The target is the bacterial phosphocarrier protein HPr: MTAQNLFEKDLTIVNQRGLHARASAKMVKLVETFEADVQVSKDGQTVGGTSIMGLMMLAASPGCCIRVCVSGQEAQAALDAISELVESGFGETD

The starting binder is an antibody Fv: VH: QITLKESGPTLVKPTQTLTLTCTFSGFSRSTTGYADSWIRQPPGKALEWLALIYRRGSKENNPSLKSRLTVTKDTSKNQVVLTMTNMDPVDTATYYCARQKYLAGPEYWGQGTLVTVSS VL: DIQMTQSPSSLSTSVGDRVTITCRASQGIYKYLAWYQQKPGKAPKLLIYEASKLQSGVASRFSGSGSGTDFTFTISSLQPEDVATYFCQQLKDYPLTFGQGTKLEIK

The site follows an HPr helix bearing Lys26, Lys29, Leu30, Glu32 and Thr33, through a loop at Phe34 and Glu35, to a strand at Ala36. It also takes in Glu74, Glu84 and the loop around Gly91. Binder residues are marked H: for the heavy chain or L: for the light, and are numbered sequentially along each chain. Residues without a prefix belong to HPr.

All structures and binding outcomes here come from computation, and none has been measured. Each mutant is made from, and compared with, the current lead, which at first is the starting binder.

What happens on changing H:arginine 55 to glutamine? In CDR-H2, the arginine rests against Thr33, Phe34 and Glu35 and forms a salt bridge with Glu74.

Prediction: Predicted affinity falls sharply, and the mutant cannot be placed reliably on HPr. The starting interface may depend on the charge pair with Glu74, which a neutral amide cannot supply.

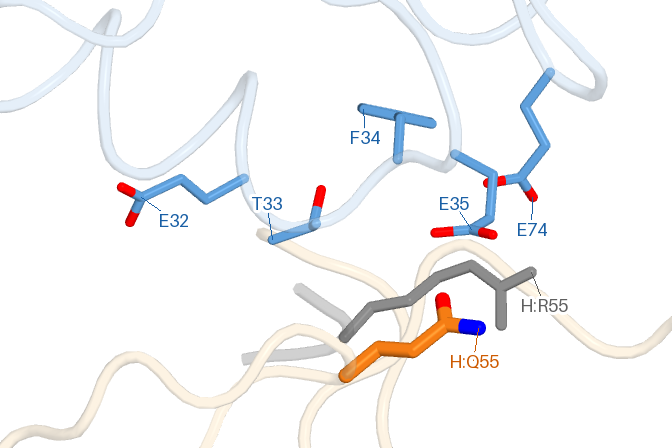
H:arginine 55 to glutamine, with the old side chain gray, the new one orange, and HPr's Glu32, Thr33, Phe34, Glu35 and Glu74 blue. Each close-up shows one of several predicted models, with close polar atoms joined by dashes; the text goes by what most predictions agree on, which may be fewer bonds.

H:Tyr34, in CDR-H1, shares a backbone-to-backbone hydrogen bond with Thr33. What is the effect of changing H:tyrosine 34 to leucine?

Prediction: The replacement is expected to hurt badly, and no dependable model of the complex emerges. A backbone bond alone does not explain this; perhaps the aromatic ring helps hold the loop in position.

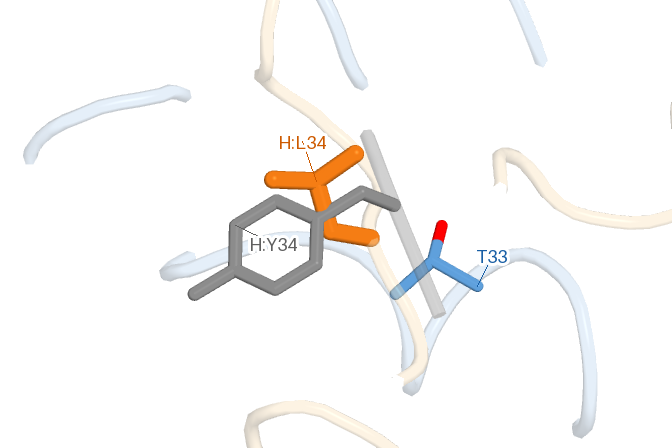
H:tyrosine 34 to leucine, beside Thr33.

How does H:serine 58 to tyrosine fare, at a CDR-H2 position that hydrogen-bonds to Glu32?

Prediction: Predicted binding is greatly reduced, leaving the binding geometry uncertain. Both side chains carry a hydroxyl, but tyrosine's sits on a large ring that may not fit here.

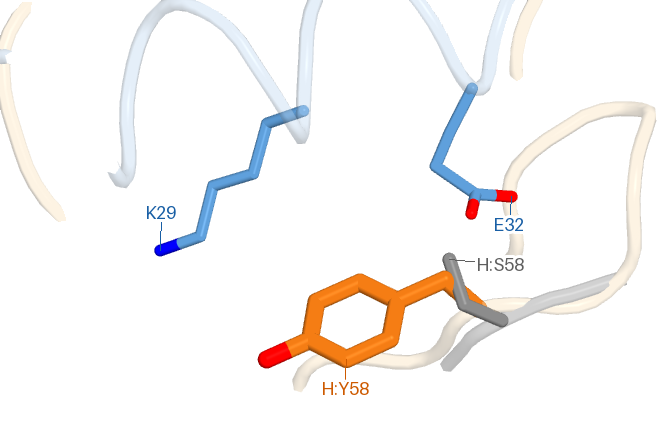
H:serine 58 to tyrosine, with Lys29 and Glu32.

In CDR-H1, H:Thr32 touches Glu74 and hydrogen-bonds to it. What follows from changing H:threonine 32 to glycine?

Prediction: This mutant underperforms by a wide margin in silico and has no trustworthy bound arrangement. Glycine offers Glu74 no side chain and may also loosen the loop.

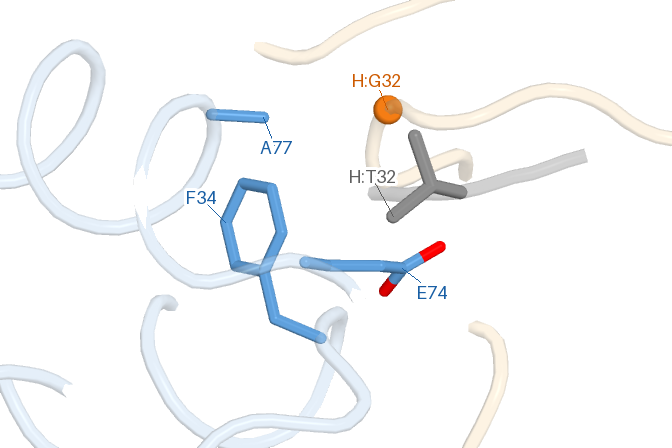
H:threonine 32 to glycine, near Phe34, Glu74 and Ala77.

What about H:glutamate 60 to aspartate, which shortens a CDR-H2 side chain that only grazes Lys29?

Prediction: Predicted affinity rises sharply, and the mutant becomes the current lead. H:Asp60 forms a salt bridge with Lys29, although L:Tyr30 loses its contact with Thr93. The charge is the same, so the gain probably comes from geometry: the shorter, less flexible side chain seems to present its carboxylate where the lysine can use it.

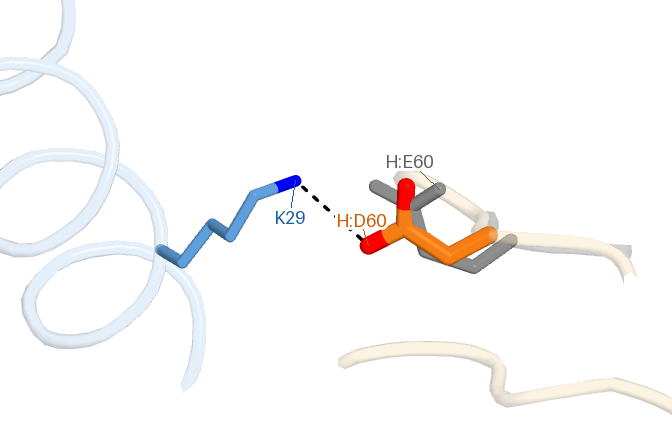
H:glutamate 60 to aspartate, beside Lys29.

With H:Asp60 in place, how does H:arginine 55 to glutamine fare? The arginine still lies against Thr33, Phe34 and Glu35 and pairs with Glu74.

Prediction: This time predicted binding is improved, and the replacement is carried forward. H:Gln55 hydrogen-bonds to Glu74 and the Thr33 backbone, touches Thr33 and Glu35, and makes a backbone-to-backbone bond with Glu32. Plausibly, once Lys29 anchors the loop, it can afford to trade a salt bridge for these hydrogen bonds. The same replacement can have opposite effects in different backgrounds.

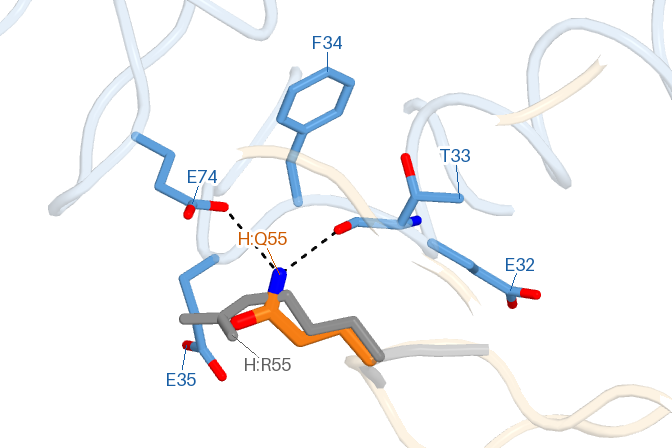
H:arginine 55 to glutamine, among Glu32, Thr33, Phe34, Glu35 and Glu74.

H:Tyr102, in CDR-H3, lies against Lys26, Lys29 and Leu30 on the helix. What does changing H:tyrosine 102 to tryptophan do?

Prediction: The predicted effect is strongly negative, with no reliable placement of the binder. The leucine and the lysines' hydrocarbon stems offer a surface that appears to suit tyrosine better than the bulkier indole.

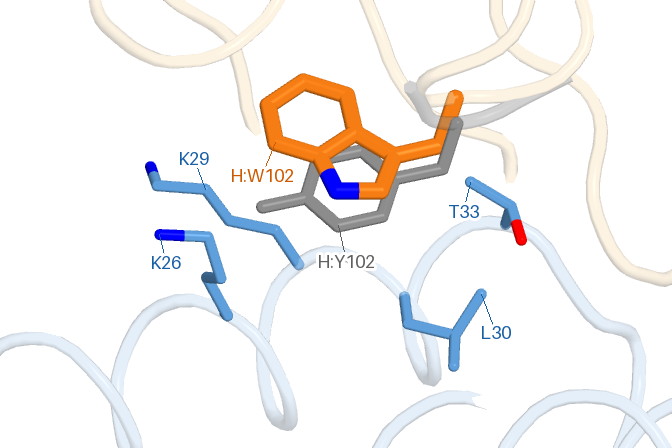
H:tyrosine 102 to tryptophan, overlaid on the earlier pose with Lys26, Lys29, Leu30 and Thr33.

What comes of changing H:tyrosine 34 to serine, given that this residue bonds to Thr33 through its backbone?

Prediction: Predicted affinity falls steeply. The binder shifts, and H:Ser34 only brushes Glu32 and Thr33. H:Lys101 now reaches Thr33 and Phe34, while H:Gln55 loses its backbone bond to Glu32 and its hold on Thr33. As with leucine, the result suggests that the ring supports the arrangement of the surrounding loops.

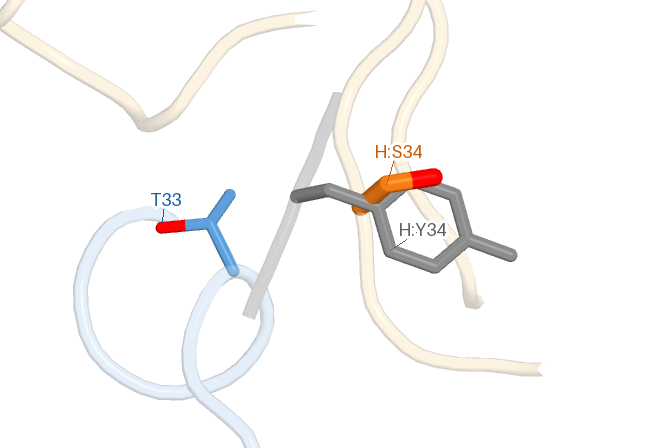
H:tyrosine 34 to serine beside Thr33, with the old binder overlaid on the mutant's pose.

In the current lead, H:Ser58 both touches Glu32 and hydrogen-bonds to it. How does H:serine 58 to glycine compare?

Prediction: Predicted binding is essentially unchanged, so the lead keeps serine. H:Gly58 bonds to Glu32 through its backbone. Taken with the tyrosine mutant, this suggests that small size matters more here than a hydroxyl.

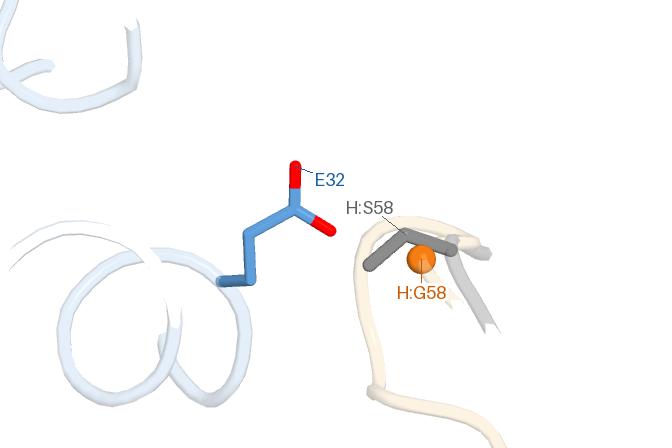
H:serine 58 to glycine, next to Glu32.

What is the result of changing L:tyrosine 32 to threonine, where CDR-L1 rests on Gly91?

Prediction: The mutant underperforms severely in silico, and its position on HPr is uncertain. Glycine leaves the target backbone open to a flat ring, and a short, branched threonine probably cannot cover that surface.

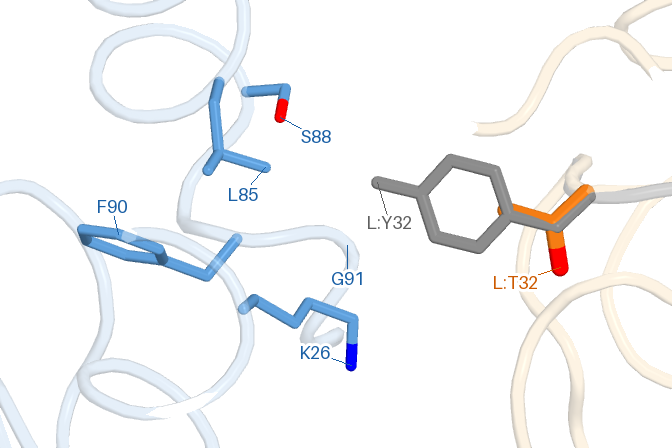
L:tyrosine 32 to threonine, overlaid on the earlier pose with Lys26, Leu85, Ser88, Phe90 and Gly91.

L:Tyr94, in CDR-L3, leans on Lys29. What happens on changing L:tyrosine 94 to phenylalanine?

Prediction: The predicted effect is about neutral, and tyrosine stays. L:Phe94 meets Lys29 too, so the ring seems to provide the contact, with little help from the hydroxyl.

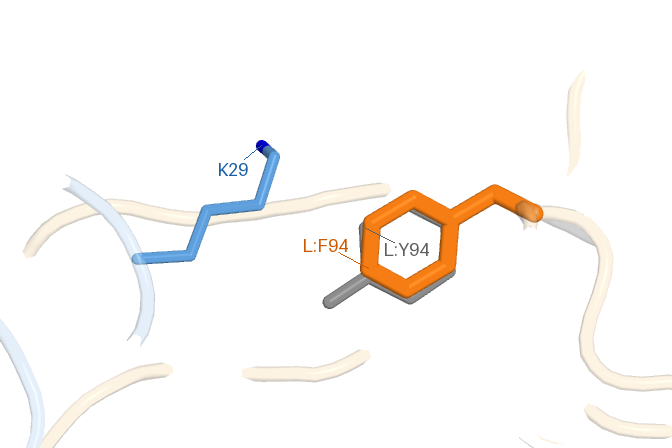
L:tyrosine 94 to phenylalanine, beside Lys29.

How does L:lysine 92 to aspartate fare? This CDR-L3 lysine sits close to the target's Lys26.

Prediction: The mutant outperforms the current lead in silico and takes its place. L:Asp92 forms salt bridges with Arg22 and Lys26, and its backbone hydrogen-bonds to Lys26. Reversing the charge likely turns repulsion into attraction along this basic stretch of the helix.

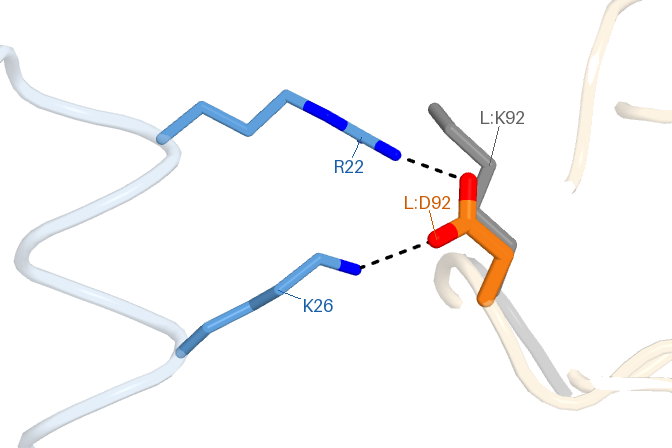
L:lysine 92 to aspartate, with Arg22 and Lys26.

In CDR-H2, H:Arg56 forms salt bridges with Glu35 and Asp37, hydrogen-bonds to the backbones of Glu32, Phe34 and Ala36, and lies against Glu32, Phe34 and Glu35. What follows from changing H:arginine 56 to tyrosine?

Prediction: Predicted binding is much reduced. H:Tyr56 keeps the Glu32 backbone bond, touches Phe34 and Glu35, and hydrogen-bonds to Glu35, but the salt bridges and the bonds to Phe34 and Ala36 disappear. H:Tyr34 and H:Gln55 also lose their bonds to Thr33, while H:Thr32 and H:Gly33 gain contacts. A neutral ring apparently cannot stand in for arginine's charge and hydrogen-bond donors on this acidic patch.

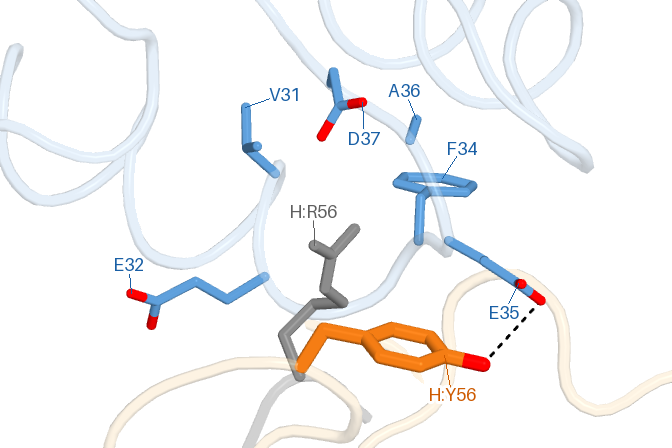
H:arginine 56 to tyrosine, with Val31, Glu32, Phe34, Glu35, Ala36 and Asp37.

Now that the lead carries L:Asp92, what does H:tyrosine 102 to tryptophan do? The tyrosine still covers Lys26, Lys29 and Leu30.

Prediction: The replacement is expected to hurt. H:Trp102 touches Lys29, Leu30 and Thr33, giving up Lys26. L:Asp92 loses its backbone bond to Lys26, and H:Arg56 its bond to the Phe34 backbone. The larger ring seems to settle farther along the helix and disturb contacts on either side.

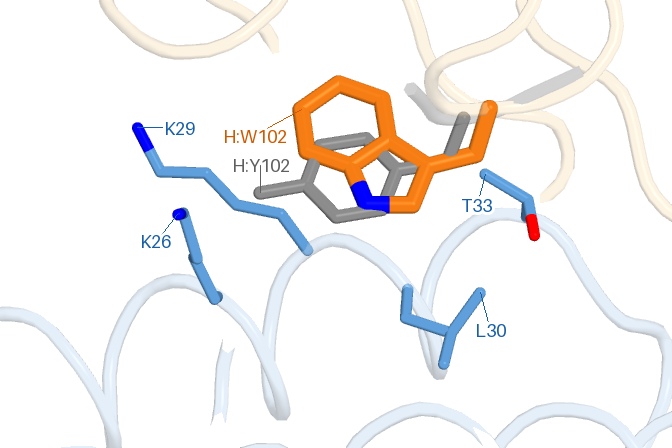
H:tyrosine 102 to tryptophan, among Lys26, Lys29, Leu30 and Thr33.

In this same lead, H:Tyr34 retains its backbone bond with Thr33. How does H:tyrosine 34 to serine compare here?

Prediction: Predicted affinity falls. H:Ser34 makes only glancing contact with Thr33. H:Gly33 picks up a backbone bond to Thr33, and H:Thr32 touches Phe34 and bonds to Glu74, but these gains apparently do not replace the support of the ring.

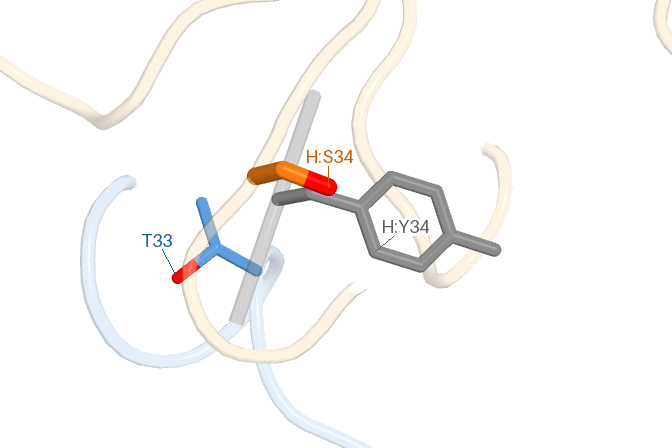
H:tyrosine 34 to serine, next to Thr33.

The best design of the series combines H:glutamate 60 to aspartate, H:arginine 55 to glutamine and L:lysine 92 to aspartate. It far outperforms the starting binder in silico, and its interface is modelled with confidence.

Its sequence is: VH: QITLKESGPTLVKPTQTLTLTCTFSGFSRSTTGYADSWIRQPPGKALEWLALIYQRGSKDNNPSLKSRLTVTKDTSKNQVVLTMTNMDPVDTATYYCARQKYLAGPEYWGQGTLVTVSS VL: DIQMTQSPSSLSTSVGDRVTITCRASQGIYKYLAWYQQKPGKAPKLLIYEASKLQSGVASRFSGSGSGTDFTFTISSLQPEDVATYFCQQLDDYPLTFGQGTKLEIK

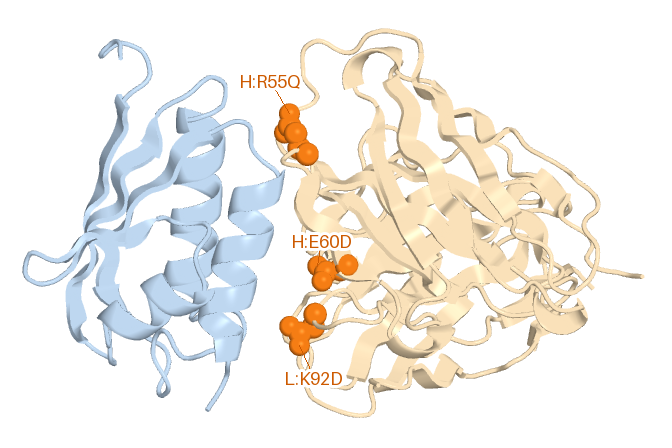
The whole final complex, with HPr pale blue, the binder pale orange, and side chains that differ from the start as orange spheres.

Against HPr, the predictions favor a binder that matches two oppositely charged patches. The basic face of the helix calls for short acidic side chains: aspartate at H:60 for Lys29, and at L:92 for Arg22 and Lys26. The acidic Glu35 and Asp37 call for arginine at H:56. Beside it, glutamine at H:55 supplies hydrogen bonds to the target backbone and Glu74, but is favored only with H:Asp60 present.

The predictions also favor aromatic rings: tyrosine at H:102 against the helix, at L:32 over Gly91, and at H:34 beside Thr33, with either tyrosine or phenylalanine at L:94. H:58 is best kept small, as serine or glycine. Choices expected to hurt include lysine at L:92, tyrosine at H:56 or H:58, tryptophan at H:102, leucine or serine at H:34, threonine at L:32 and, at least in the starting background, glycine at H:32.